Target, an Hpt domain-containing protein from Isoptericola: MTGLDPLAAVARAWQDLIDGLEGDAPAVDRFATIWLELLPRRLTSCRRALARGDGELARVRLLSLHSSAVMLGLEDLARSTARCQAALDEDDPGLETARALARDVMVDAQEAAALVSAALGQGRWSKR

Starting antibody Fv: VH: QVQLVESGAEVKKPGSSVKVSCKASGGSFSKSSTSWVRQAPGRGLEWMGRFFPKLGLTNYAQNFPGRVTITADKSTSTVYMELRSLTSDDTAVYYCARNERNLGLDVWGQGTMVTVSS VL: AIRMTQSPSTLSASVGDRVTITCRASQTLDFWLAWYQQKPGKAPKLLIYDADDLQSGVPSRFSGSGSGTEFTLTISSLQPDDFATYYCQQNMNPLYHTFGQGTRLEIK

The predicted pose of the binder on its target:
Amino acid sequence: MTGLDPLAAVARAWQDLIDGLEGDAPAVDRFATIWLELLPRRLTSCRRALARGDGELARVRLLSLHSSAVMLGLEDLARSTARCQAALDEDDPGLETARALARDVMVDAQEAAALVSAALGQGRWSKR
Amino acid sequence: QVQLVESGAEVKKPGSSVKVSCKASGGSFSKSSTSWVRQAPGRGLEWMGRFFPKLGLTNYAQNFPGRVTITADKSTSTVYMELRSLTSDDTAVYYCARNERNLGLDVWGQGTMVTVSS
Amino acid sequence: AIRMTQSPSTLSASVGDRVTITCRASQTLDFWLAWYQQKPGKAPKLLIYDADDLQSGVPSRFSGSGSGTEFTLTISSLQPDDFATYYCQQNMNPLYHTFGQGTRLEIK
């Protein structure tokens, strides 16, 4: 629950997804693979939307990142996107606060991508 | 205002190993990844591996098969890179670098010269 | 694996010149590209991240442009302090970093 072992948190979340799909592990792998492939474009769109002051597009991108982070067990990214969403939901100075929080989202997303890649068996990972 | 300080220069014989340290001061150890990048004299930058402290995982470059180990000590905010089975082709400056505030490598150590000769 | 190719390998220019260095990627990077400056005996220094964002403390004569597979670093009016080697680097795939082979800028 606390995220002390992020790879274990991912494994639990993915097993829950598999169980919810009546054992369809390949479907969860495909979802994670597509998520990883789309992530750079989603992050770029979110960052650019915040920079331009396009709060509506930023909200859509943050919702997509947050929802998928929760589903995949990416706890730090789920928290940083949630904080950024909450800032955008404030009338004033919501957009400026969200811009400040976006740095945490970008850092957490890069670590989330590494974590998903490791869980998919991509790359050359070793523990410790 | 994170600073990375690397261990001192080393002279090594072929077939031995070297372990370079990278100590961070400032910033959050657990929020940043650490990459190791080397540069042979007169040559370009070559990425060796990237350690993610939150994950406890390292991804390694394919061109060092089985020869590189990256480890860390959270209590001292230090990351280590060990390169084994040294040859003269491993003579290079070894840098540690981190992405603190953006996705570029915005903080670099001063470099550690490793010379491999008989 | 994403490959990065810089051109030219060496460039000679005079103080005051406008200088352009090109980096090509083997696949699209969107905007996930960084530029570094390295002076002899020193560690690299980040100049540009996200293709066109200037790192804090970098002079405004430096700029980056491009997206997809072709990117440029421009120095609008070359200064003596700009003698260095310049590297591009992809940031799209978190599994690894790929650097261009470098462009050495010589002051004439």

The site was mostly helical, covering Leu39 to Arg47 and Arg103 to Ala118, plus Pro6, Leu7, Asp76 and a tail whose strand runs from Arg124 to Lys127. Antibody residues carry HC (heavy chain) or LC (light chain) and are numbered sequentially along each chain; unprefixed residues belong to the target. Every structure and binding effect here was computed, not measured.

Step 1 was HC Asn59Ser + LC Asn91Tyr. HC Asn59 had packed on Trp125 and hydrogen-bonded to the Arg124 backbone, while LC Asn91 grazed Gln110. The predicted effect was neutral, so the parent, the best design so far, stayed. The serine kept only the packing, and the tyrosine made a backbone hydrogen bond to Gln110, possibly an even trade.

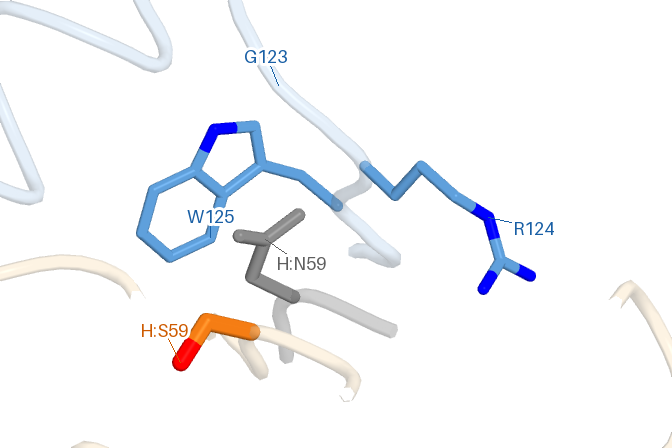
HC Asn59Ser beside Gly123, Arg124 and Trp125, with the old side chain gray, the new one orange and target residues blue. Each close-up shows one of several predicted models, with close polar atoms joined by dashes; only those that persist from model to model count as bonds in the text.

Step 2 combined LC Pro94Val + LC Leu95Phe in CDR-L3. The proline had rested on Ala113, the leucine on Ser117, Gly123 and Trp125. Binding was expected to stay about level, and neither edit was kept. The valine added Gln110, and the phenylalanine exchanged Gly123 for Leu36 and Ala113, apparently rearranging the packing without improving it.

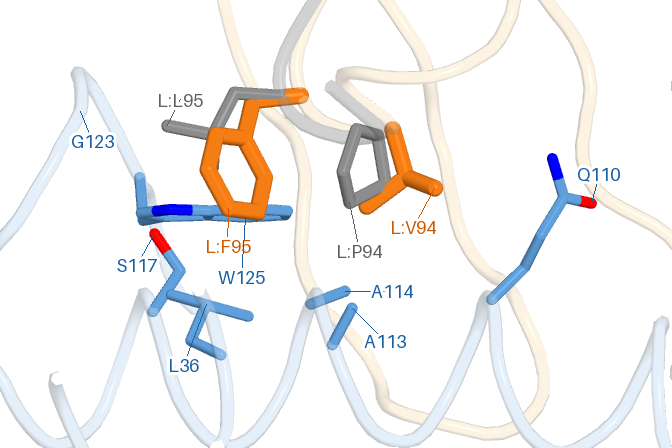
LC Pro94Val + LC Leu95Phe with Leu36, Gln110, Ala113, Ser117 and Trp125.

Step 3, HC Phe52Val + LC Trp32Asp, replaced aromatics that had covered Glu111, Ala114 and Trp125 (HC Phe52) and Pro40 and Leu43 (LC Trp32). This was expected to hurt badly. The valine only brushed Glu111, the aspartate only brushed Gln110, and HC Arg50 lost its hydrogen bond to Gln110. Uncovering both hydrophobic patches was the likely cost.

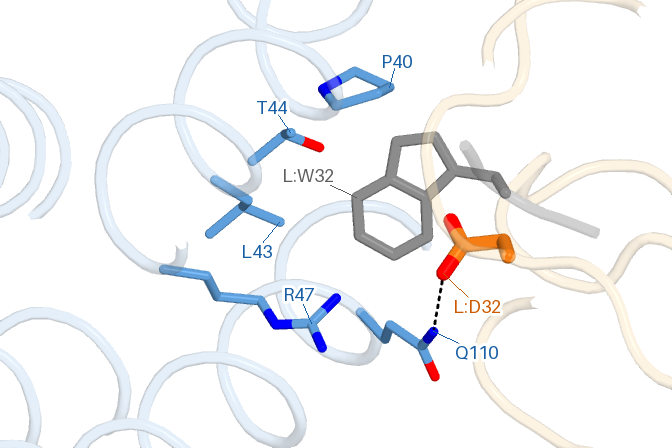
LC Trp32Asp near Pro40, Leu43 and Gln110.

Step 4 tried HC Phe52Pro + LC Asp52Thr, changing that same phenylalanine and an aspartate that skimmed Arg48. The predicted effect was negative. The threonine still skimmed Arg48, but the proline hardly reached Glu111, and the pose shifted, breaking the backbone bond from HC Gly56 to Arg128. As with valine, the missing ring probably left CDR-H2 less well seated.

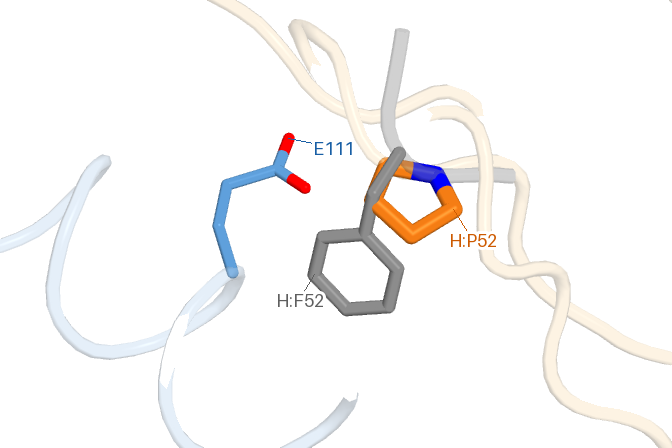
HC Phe52Pro near Glu111, with the old binder laid onto the new pose.

Step 5 was HC Lys54His + LC Pro94Phe. The lysine had formed salt bridges with Asp76 and Asp108, and the proline had packed only on Ala113. The pair was expected to help and became the parent. The histidine packed on and hydrogen-bonded to Glu111, while the phenylalanine spanned Leu39, Pro40, Leu43, Gln110 and Ala113. Filling this largely greasy space between helices, beyond valine's reach, plausibly helped, though neither edit was tested alone.

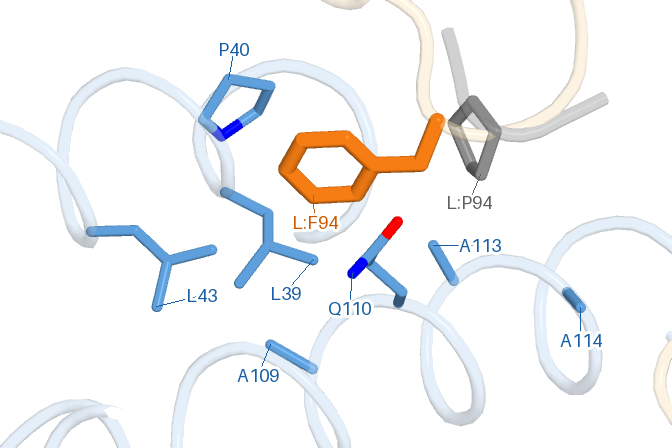
LC Pro94Phe among Leu39, Pro40, Leu43, Gln110 and Ala113.

In step 6, HC Leu57Val + LC Asp30Ser, the leucine had lain against Leu7, Trp125 and Lys127, and the aspartate had sat loosely by Pro40, Arg41 and Thr44. The predicted effect was negative. The serine packed on Thr44, but the valine moved to Ala114 and Ala118, perhaps being too short to support the target's strand.

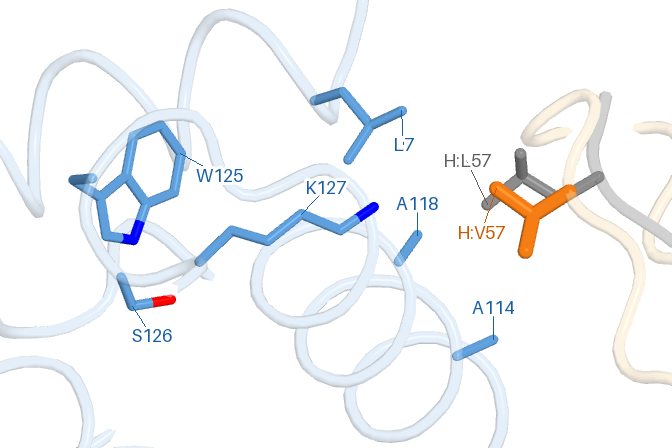
HC Leu57Val with Leu7, Ala114, Ala118, Trp125 and Lys127.

Step 7 brought LC Asp53Phe + LC Leu95Tyr. The aspartate had a salt bridge to Arg47, and the leucine now touched Ala113, Ala114 and Trp125. Little change was predicted, and the parent stood. The phenylalanine merely grazed Arg48 and Ala51, while the tyrosine packed on Ser117 and Trp125. Again, a ring at LC 95 seemed to offer nothing over leucine.

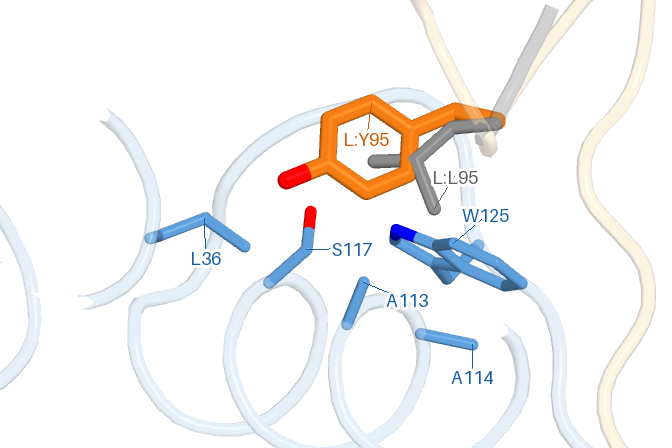
LC Leu95Tyr near Ala113, Ala114, Ser117 and Trp125.

Step 8, HC Gly56Lys + LC Asp53Tyr, changed the glycine backbone-bonded to Arg128 and the same Arg47-paired aspartate. It was expected neither to help nor to hurt, and was dropped. The lysine found no lasting partner, and the tyrosine only skimmed Arg47, Arg48 and Ala51. Both lost interactions therefore looked dispensable.

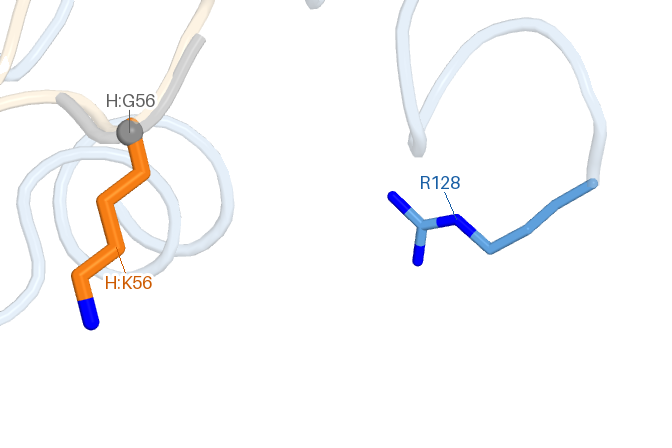
HC Gly56Lys beside Arg128.

Step 9 joined HC Asn102Ile + LC Asp53Thr + LC His97Pro. Of the old residues, only the aspartate had a steady contact, with Arg47. The predicted effect was positive, and all three were carried forward. The isoleucine brushed Gln110, the threonine brushed Arg47, and the proline stayed clear of the target, which explains little. Elsewhere, HC Arg101 gained a salt bridge to Asp104, HC Tyr60 packed on Ser126, and HC Val68 made a backbone hydrogen bond to Arg124, so the benefit may have been indirect.

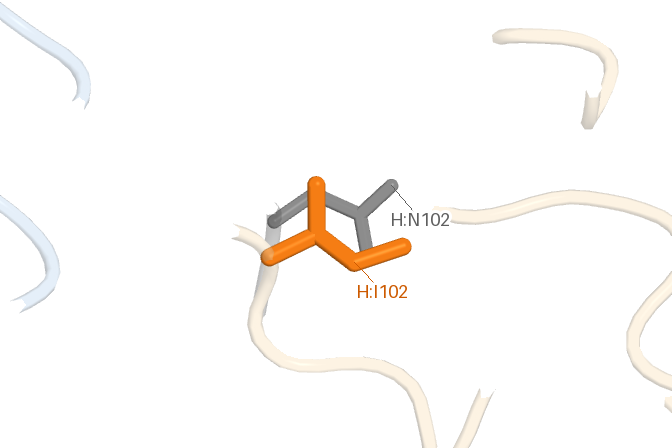
HC Asn102Ile, with no target residue close enough to draw.

Step 10 was HC Lys31Arg + HC Gly56Tyr + LC Phe94Tyr. The lysine had paired with Asp76, Asp108 and Glu111 and packed on Val107, the glycine still bonded to Arg128, and the phenylalanine touched Leu39, Pro40, Leu43, Met106 and Ala113. These edits were expected to hurt. HC Tyr56 kept the backbone bond, but the arginine retained only Asp108, and LC Tyr94 packed only on Gln110. A hydroxyl may suit that hydrophobic space poorly, though the lost salt bridges could matter as much.

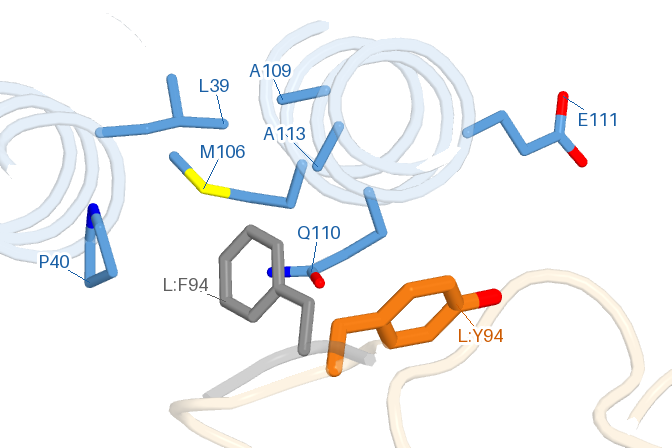
LC Phe94Tyr with Leu39, Pro40, Met106, Gln110 and Ala113.

Step 11 paired HC Gly56Asp + LC Trp32Phe. The glycine had its bond to Arg128; the tryptophan had packed on Pro40, Leu43 and Met106 and hydrogen-bonded to Thr44 and the Pro40 backbone. The predicted effect was positive, making this the parent. The aspartate kept the backbone bond and also packed on Arg128, whose charge it complements. The phenylalanine retained Pro40 and Met106, suggesting that a ring mattered more here than tryptophan's hydrogen bonds.

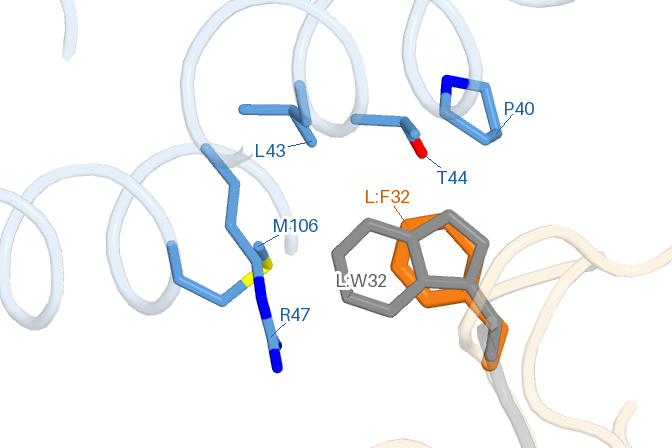
LC Trp32Phe near Pro40, Leu43, Thr44 and Met106.

For step 12, HC Thr58Ser + HC Leu103Glu, the threonine had been backbone-bonded to Ser126 and the leucine packed on Gln110. No real change was expected, so the parent remained. The serine preserved its bond, and the glutamate packed on Met106 and hydrogen-bonded to Gln110. Losing the bonds from HC Asn99 to Gln110 and HC Tyr60 to Arg124 may have cancelled any gain.

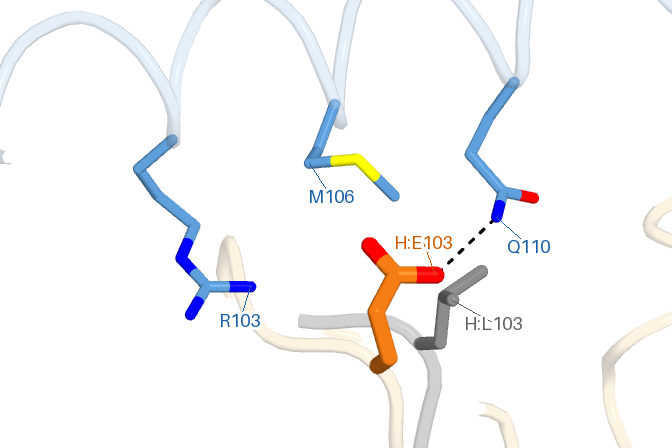
HC Leu103Glu with Arg103, Met106 and Gln110.

Step 13 made HC Phe29Tyr + HC Thr58Leu + LC Phe32Glu, at residues that had contacted Val107, Ser126, and Pro40 with Met106, respectively. The combination was expected to hurt. Both HC replacements kept their contacts, although HC Tyr60 and HC Val68 lost hydrogen bonds to the strand. The glutamate held Pro40 and bonded to Thr44 but lost Met106. Like aspartate earlier, an acid probably suited this nonpolar patch poorly.

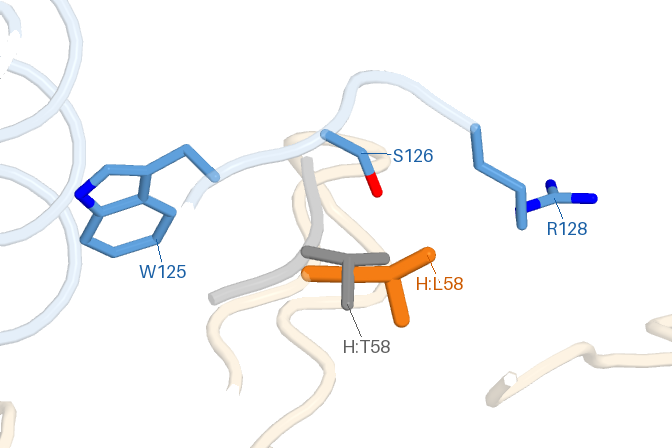
HC Thr58Leu alongside Trp125, Ser126 and Arg128.

Step 14 was HC Lys31Arg + HC Leu55Tyr. The lysine had bridged Asp76 and Asp108 and packed on Val107 and Glu111; the leucine had nestled against Pro6, Glu111 and Leu115. The predicted effect was strongly negative. The arginine paired with Asp108 and Glu111, and the tyrosine kept the packing and added a hydrogen bond to Asp76. However, HC His54 switched its bond from Glu111 to Asp76, HC Leu57 left Lys127, and HC Thr58 lost its backbone bond to Ser126. The bulkier side chains may have pried CDR-H2 from the strand.

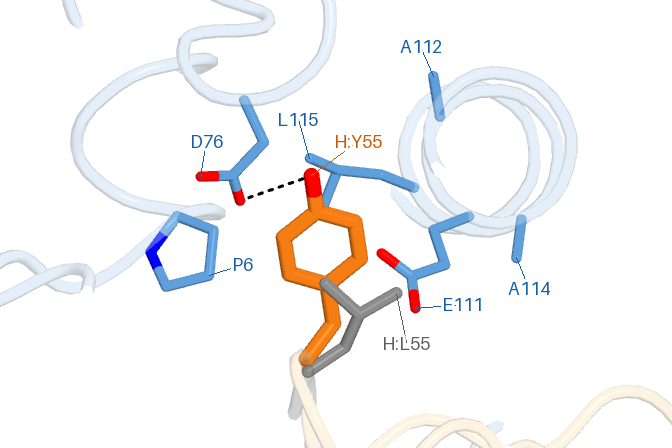
HC Leu55Tyr among Pro6, Asp76, Glu111 and Leu115.

The best design came from step 11 and carried HC Lys54His + HC Gly56Asp + HC Asn102Ile + LC Trp32Phe + LC Asp53Thr + LC Pro94Phe + LC His97Pro. It was predicted to be far better than the start, with a confidently modelled interface.

Final Fv: VH: QVQLVESGAEVKKPGSSVKVSCKASGGSFSKSSTSWVRQAPGRGLEWMGRFFPHLDLTNYAQNFPGRVTITADKSTSTVYMELRSLTSDDTAVYYCARNERILGLDVWGQGTMVTVSS VL: AIRMTQSPSTLSASVGDRVTITCRASQTLDFFLAWYQQKPGKAPKLLIYDADTLQSGVPSRFSGSGSGTEFTLTISSLQPDDFATYYCQQNMNFLYPTFGQGTRLEIK

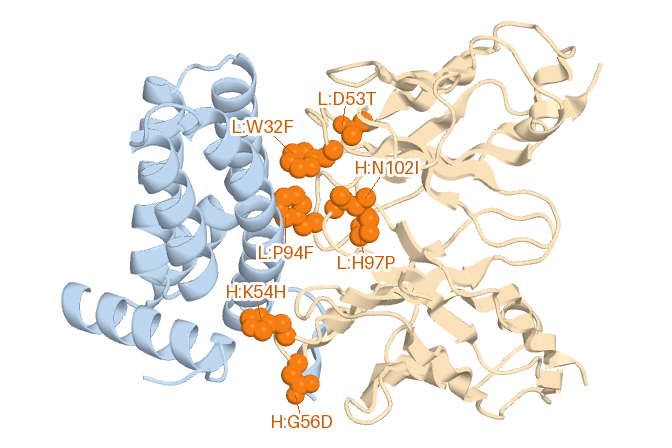
The final complex, target pale blue and binder pale orange, with side chains that differ from the start as orange spheres.

For this target, the predictions favored phenylalanine on the hydrophobic patches: LC 94 against Leu39, Pro40, Leu43 and Ala113, LC 32 against Pro40 and Met106, and HC 52 against Ala114 and Trp125. They also favored backbone pairing of HC 56, 58 and 60 with Arg128, Ser126 and Arg124, with aspartate at HC 56 and leucines at HC 55 and 57. Around the acidic Asp76, Asp108 and Glu111, the preferred design had lysine at HC 31 and histidine at HC 54. LC 53 did not need its salt bridge, and LC 95 showed no gain from a ring.

Since edits always came in groups, blame was shared, but the predictions argued against acids at LC 32, small residues at HC 52 and 57, arginine at HC 31, leucine at HC 58, and tyrosine at LC 94 or HC 55.